Researcher: The target is a flavin reductase family protein from Actinomycetes: MAIRQPGTVAAPAEVREVLPVDSADPVTTLGFRTLMSGFPSGVAVVCAVDQQQRPHGMTCTSLCSVTVDPPTLLVSLQVASGTLHALRERGSFTLNLLHAQGQGTAELFASRDPDRFGRATWQPSPVVGAPWLTEAAFALAECRVSQLVPVGDHTLVIGAVVNIQQRPDTPLLYGLRQFASWPGHAG

The starting minibinder is: GLVFTVILVNQEGLKKTAEVSEAEDGAFQVQFFFYIKNENGELELVHATKPDRIEADSAEALKEELLEALFDEAIKDGFYLEKVLDADEQ

Backbone model:
Amino acid sequence: MAIRQPGTVAAPAEVREVLPVDSADPVTTLGFRTLMSGFPSGVAVVCAVDQQQRPHGMTCTSLCSVTVDPPTLLVSLQVASGTLHALRERGSFTLNLLHAQGQGTAELFASRDPDRFGRATWQPSPVVGAPWLTEAAFALAECRVSQLVPVGDHTLVIGAVVNIQQRPDTPLLYGLRQFASWPGHAG
Amino acid sequence: GLVFTVILVNQEGLKKTAEVSEAEDGAFQVQFFFYIKNENGELELVHATKPDRIEADSAEALKEELLEALFDEAIKDGFYLEKVLDADEQ
Repeated sequence: MAIRQPGTVAAPAEVREVLPVDSADPVTTLGFRTLMSGFPSGVAVVCAVDQQQRPHGMTCTSLCSVTVDPPTLLVSLQVASGTLHALRERGSFTLNLLHAQGQGTAELFASRDPDRFGRATWQPSPVVGAPWLTEAAFALAECRVSQLVPVGDHTLVIGAVVNIQQRPDTPLLYGLRQFASWPGHAG
Repeated sequence: GLVFTVILVNQEGLKKTAEVSEAEDGAFQVQFFFYIKNENGELELVHATKPDRIEADSAEALKEELLEALFDEAIKDGFYLEKVLDADEQ
């Protein structure tokens, strides 16, 4: 797979670097996916409830810390996601950060299994009432939706964190198309 | 012409597809299509990427590479591999 060289550059009146000028081959979707697979992350399950009180959840690695004051995070969700639709309607969601033994739960919430919430250990979260995966998550953030920013086929969900439950644990990692645990040994 | 199609689905049964074709010069092209349901419950195309030109030794080598790269779609975006359709199966 060809990789485009990194780039620059041109604004009027400012110095432009023409690195890389090689734009004959635009960035491919495969090239971009390969780039991002080399950037490992933690693993979360984003959850919400819909108007009929049904739980929704999906595995997500697009979590970003935005600012500390007020405590703000974002996740990027596909516009077709049922979880996105539910959190848009309710104005709230939970973020369940998975511990290192939570790979099975990450895979469950990345699947089409219609009984996902029947196979998971969960309860309504104490503030926003969205699913809290009490067994697989070592940390929970309860969020109010503060902004929804459409970007192509995704929506950035910006959430104000209104409650946290957490305990010490080793996080589940994902990168290079595989799950991993924190290297070394847990003390 | 079309060589194969990869079909991904999400939890709601909505589809994203990758169509791989061979150009006149023998290079391969990959184009992604994204579908949502309209008010009648039918899948409606809402986005198609520009075709990406891909050099590969063969269609089979490209298929293997594409499937590896698309493994992330379930974990990162909620779209799970459903199946691969070869052109001779269509």

Modeller: Every structure and binding effect here is computed, not measured.

Researcher: How does F34L affect the bound state?

Modeller: It is predicted to stabilise it, and this variant becomes the reference. On binder strand 3, Phe34 rests against target Gln78, Val79 and Ala80, whereas leucine only grazes Val79, Ala80 and Asp153. Binder Asn10 gains a hydrogen bond to the target's Ala80 backbone, so the smaller side chain may let its surroundings settle.

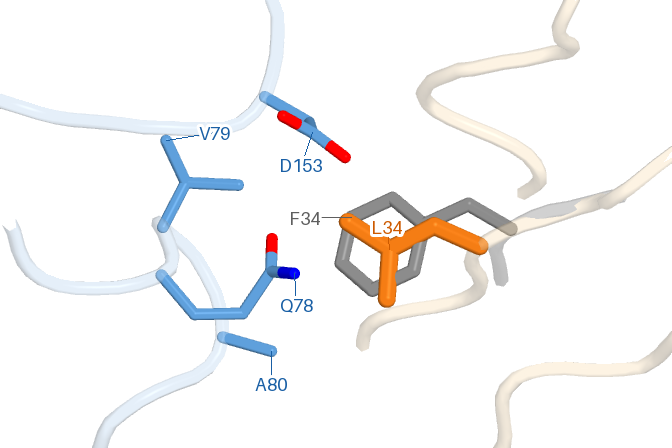
F34L beside target Gln78, Val79, Ala80 and Asp153, with the old side chain gray, the new one orange and target residues blue. Throughout, dashed lines are the polar contacts of just the one model drawn; some don't hold up in repeat predictions, and the text doesn't count them.

Researcher: Tell me what D72Q does to affinity.

Modeller: It sharply lowers predicted affinity. Asp72, on the binder's helix, hydrogen-bonds to target Tyr174 and forms a salt bridge with Arg177. The glutamine variant cannot be placed reliably, so blaming the lost charge is only an inference.

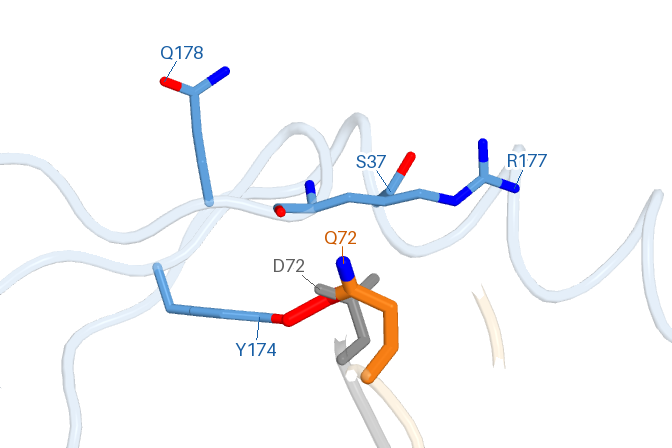
D72Q with target Ser37, Tyr174, Arg177 and Gln178.

Researcher: Would Q11S outcompete the reference?

Modeller: No, it is expected to lose. From a binder loop, Gln11 hydrogen-bonds to the backbone of target Gly57 and Phe109. Serine seems too short to reach, and merely brushes target Ser111, Arg112 and Arg116. Neighbouring binder Glu12 also loses its hydrogen bond to target Gly82.

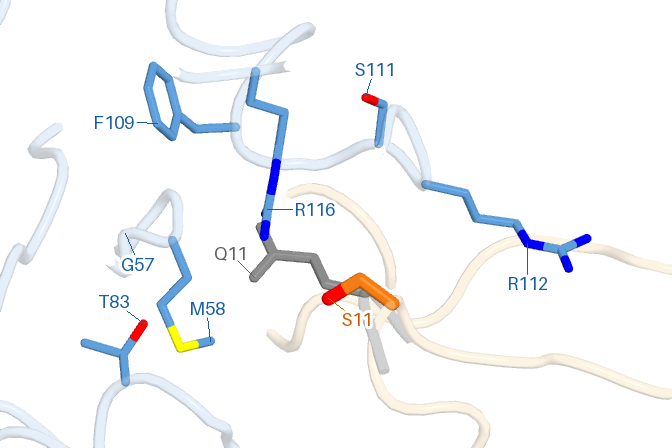
Q11S with target Gly57, Phe109, Ser111, Arg112 and Arg116.

Researcher: What is the impact of E12L on the bound state?

Modeller: The modelled complex is greatly destabilised. Leucine at this binder loop position still touches target Gly82, but its hydrocarbon side chain cannot reproduce glutamate's hydrogen bond to that backbone. Contact alone appears insufficient.

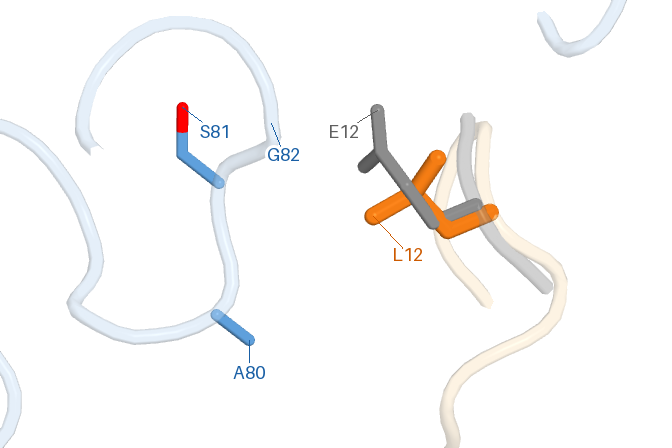
E12L with target Ala80, Ser81 and Gly82.

Researcher: What does D52S do to affinity?

Modeller: It lowers it, in the prediction. Asp52, on binder strand 5, lies against target Thr28 and Thr29 and hydrogen-bonds to Thr29's backbone and side chain. Serine keeps the backbone bond but gives up the side-chain bond and the Thr28 contact, which probably explains the cost.

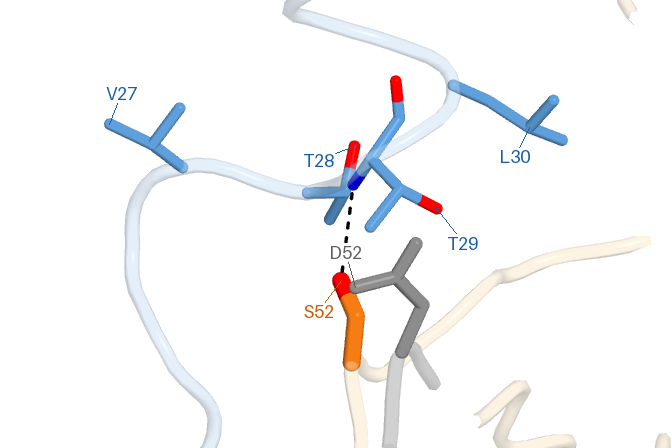
D52S with target Val27, Thr28, Thr29 and Leu30.

Researcher: Would E12R beat the reference to the target?

Modeller: No, it is predicted to lose heavily. No dependable bound arrangement emerges, so its contacts are unknown. Arginine's side chain donates hydrogen bonds, and presumably cannot replace binder Glu12 as an acceptor for the target's Gly82 backbone.

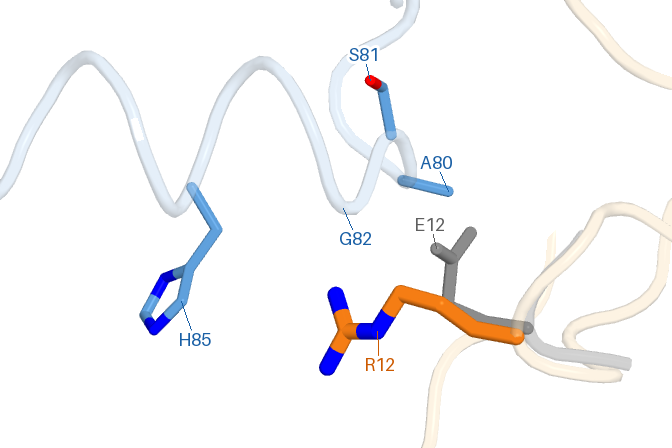
E12R with target Ala80, Ser81, Gly82 and His85.

Researcher: How would you characterise the bound state with F71W?

Modeller: Its computed stability is essentially unaltered, so the binder keeps Phe71. Either ring at this helix position leans on target Arg177. Binder Asp72 loses its salt bridge to that arginine, suggesting the bridge is not the whole reason aspartate matters there.

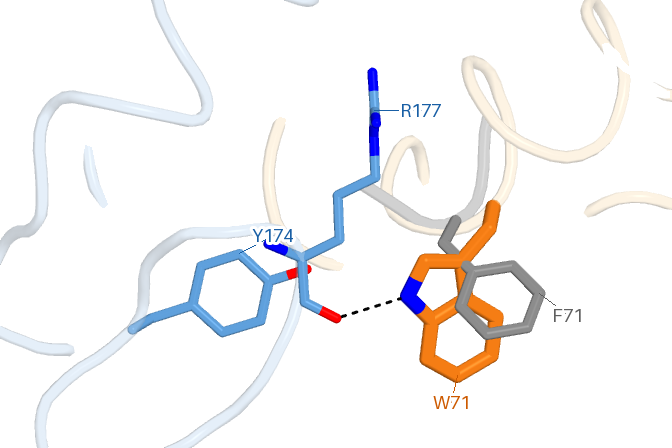
F71W with target Tyr174 and Arg177.

Researcher: Tell me how D72W changes affinity.

Modeller: Predicted affinity falls steeply, and there is no trustworthy pose to inspect. Both glutamine and bulky tryptophan fare badly, so I infer that the site beside target Tyr174 and Arg177 suits a compact, negatively charged hydrogen-bond acceptor.

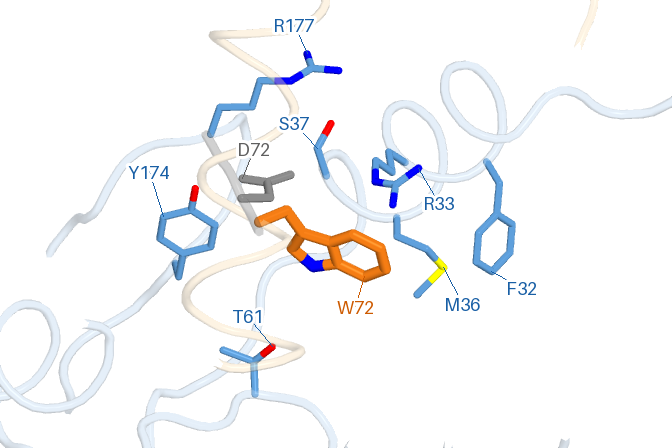
D72W with target Arg33, Met36, Ser37, Tyr174 and Arg177.

Researcher: Would Q11L win against the reference?

Modeller: No, the prediction has it losing. Leucine lies along target Arg112 and Arg116 but cannot make glutamine's hydrogen bonds to the Gly57 and Phe109 backbone. As with serine, the missing polar attachment is the likely cause.

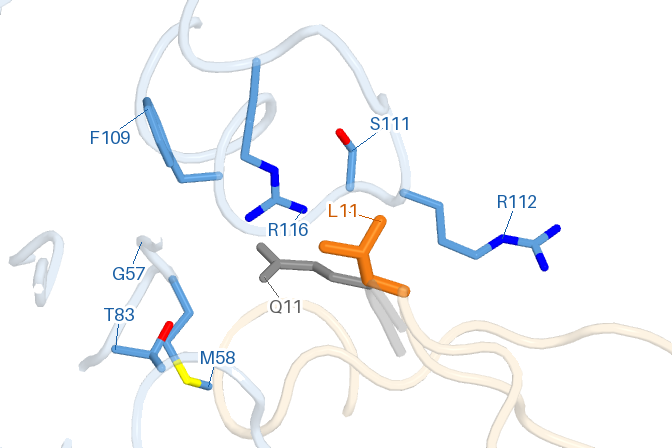
Q11L with target Gly57, Phe109, Arg112 and Arg116.

Researcher: What happens to the bound state with F32E?

Modeller: It is stabilised in the prediction, and F32E joins F34L in the reference. Phe32, on binder strand 3, simply rests against target Arg33. Glutamate forms a salt bridge with that arginine and a hydrogen bond to target Thr29, apparently a better match for this polar, positive patch. The binder's helix also gains contacts, including Ala69 with target Arg33 and Ile75 with target Thr59.

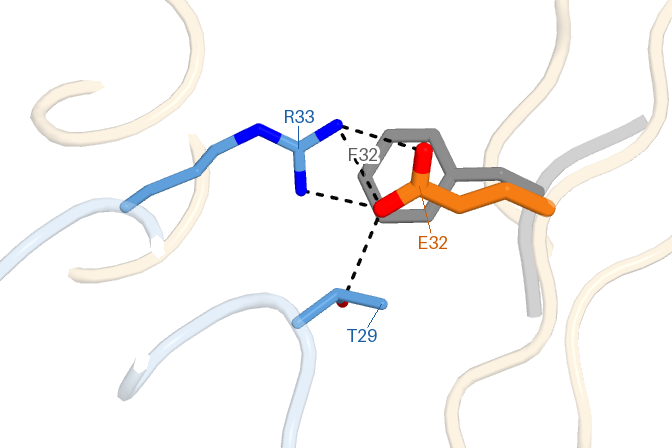
F32E with target Thr29 and Arg33.

Researcher: What does E12D do to affinity?

Modeller: It raises predicted affinity and is carried into the reference. Aspartate retains the hydrogen bond to the target's Gly82 backbone and now nestles against Ser81. The shorter acid may seat the loop better, though the contacts show a trade: binder Gln11 gains contact with target Arg112 but loses its bond to Gly57, and binder Asn10 loses its bond to target Ala80.

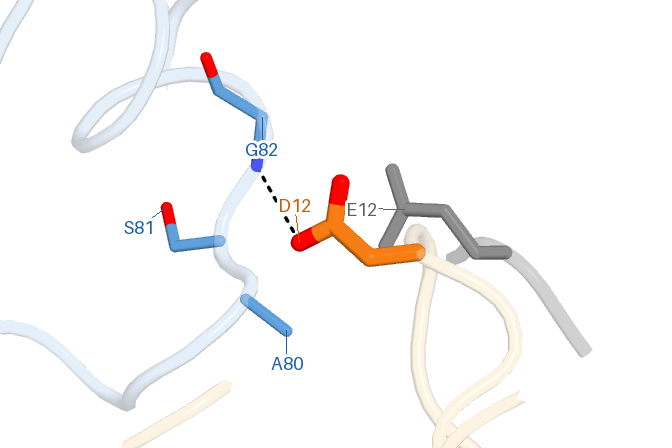
E12D with target Ala80, Ser81 and Gly82, the old binder overlaid on the new pose.

Researcher: Would Q11E outcompete this reference?

Modeller: No, it is expected to fall behind. Binder Gln11 now hydrogen-bonds to target Arg116 and the Phe109 backbone. Glutamate makes a salt bridge with Arg116 but loses the Phe109 bond, as serine and leucine do. Glutamine's amide can donate a hydrogen bond to a backbone carbonyl, which a carboxylate cannot, and that seems to outweigh charge pairing.

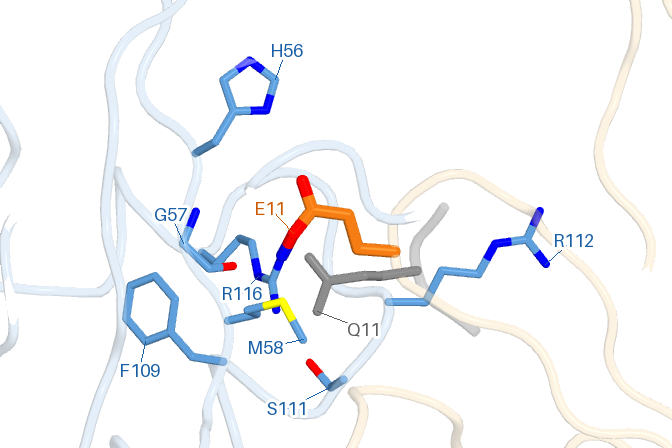
Q11E with target Gly57, Phe109, Arg112 and Arg116.

Researcher: How does Y80F affect the bound state?

Modeller: Modelled stability is about the same, so tyrosine stays. On binder strand 6, either ring sits against target Ala110 and Ser111, suggesting the hydroxyl contributes little.

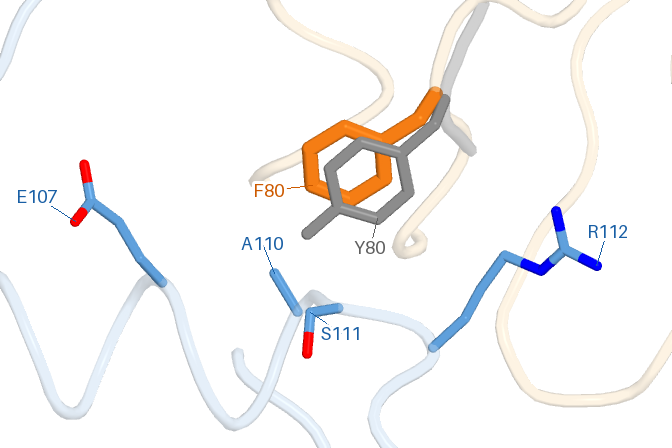
Y80F with target Glu107, Ala110, Ser111 and Arg112.

Researcher: Tell me what D12L does to affinity.

Modeller: It lowers computed affinity greatly. The binder loses Asp12's hydrogen bond to target Gly82 and its contact with Ser81, and leucine only skims Ala80 and Gly82. The pose shifts, and contacts regained elsewhere, including binder Asp72's salt bridge to target Arg177, apparently fail to compensate.

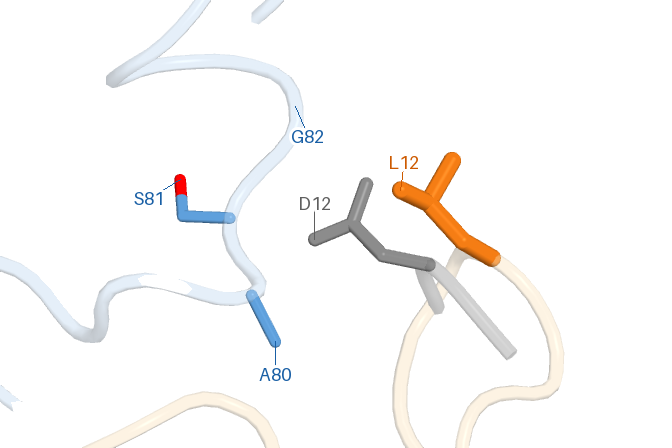
D12L with target Ala80, Ser81 and Gly82.

Researcher: Would D52E outcompete the reference?

Modeller: No, it is predicted to lose. Glutamate preserves aspartate's hydrogen bonds to target Thr29 and its contact with Thr28, while binder Thr49 loses contact with target Thr29. The extra length may fit awkwardly, but the contacts do not clearly explain the result.

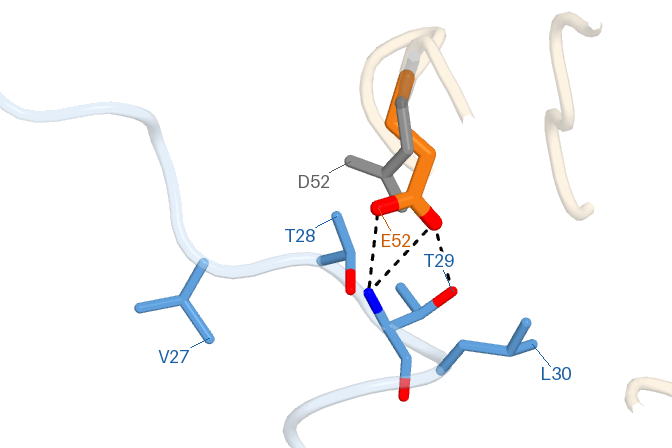
D52E with target Val27, Thr28, Thr29 and Leu30.

Researcher: Which design ranks highest overall?

Modeller: E12D/F32E/F34L, which is predicted to bind far better than the start and has a confidently modelled interface: GLVFTVILVNQDGLKKTAEVSEAEDGAFQVQEFLYIKNENGELELVHATKPDRIEADSAEALKEELLEALFDEAIKDGFYLEKVLDADEQ

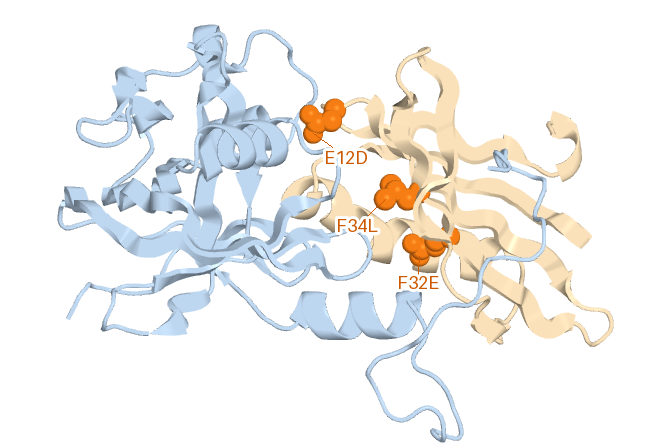
The final complex, with the target pale blue, the binder pale orange and the E12D/F32E/F34L side chains as orange spheres.

Researcher: What does this target want from a binder?

Modeller: The predictions favour polar side chains of particular length and chemistry. In the binder's loop, that means Gln11 reaching the target's Phe109 backbone, and an acid at position 12, preferably aspartate, meeting the backbone of target Gly82. Elsewhere they favour binder Glu32 against target Arg33 and Thr29, binder Asp52 at target Thr29, and binder Asp72 beside target Tyr174 and Arg177. Leucine is preferred to phenylalanine at binder position 34, while positions 71 and 80 tolerate the aromatic substitutions tried.

They disfavour leucine or arginine at 12 and glutamine or tryptophan at 72 most strongly, followed by serine, leucine or glutamate at 11 and serine or glutamate at 52. Even a conservative substitution can cost predicted affinity when it alters a side chain's reach or removes a hydrogen-bond donor.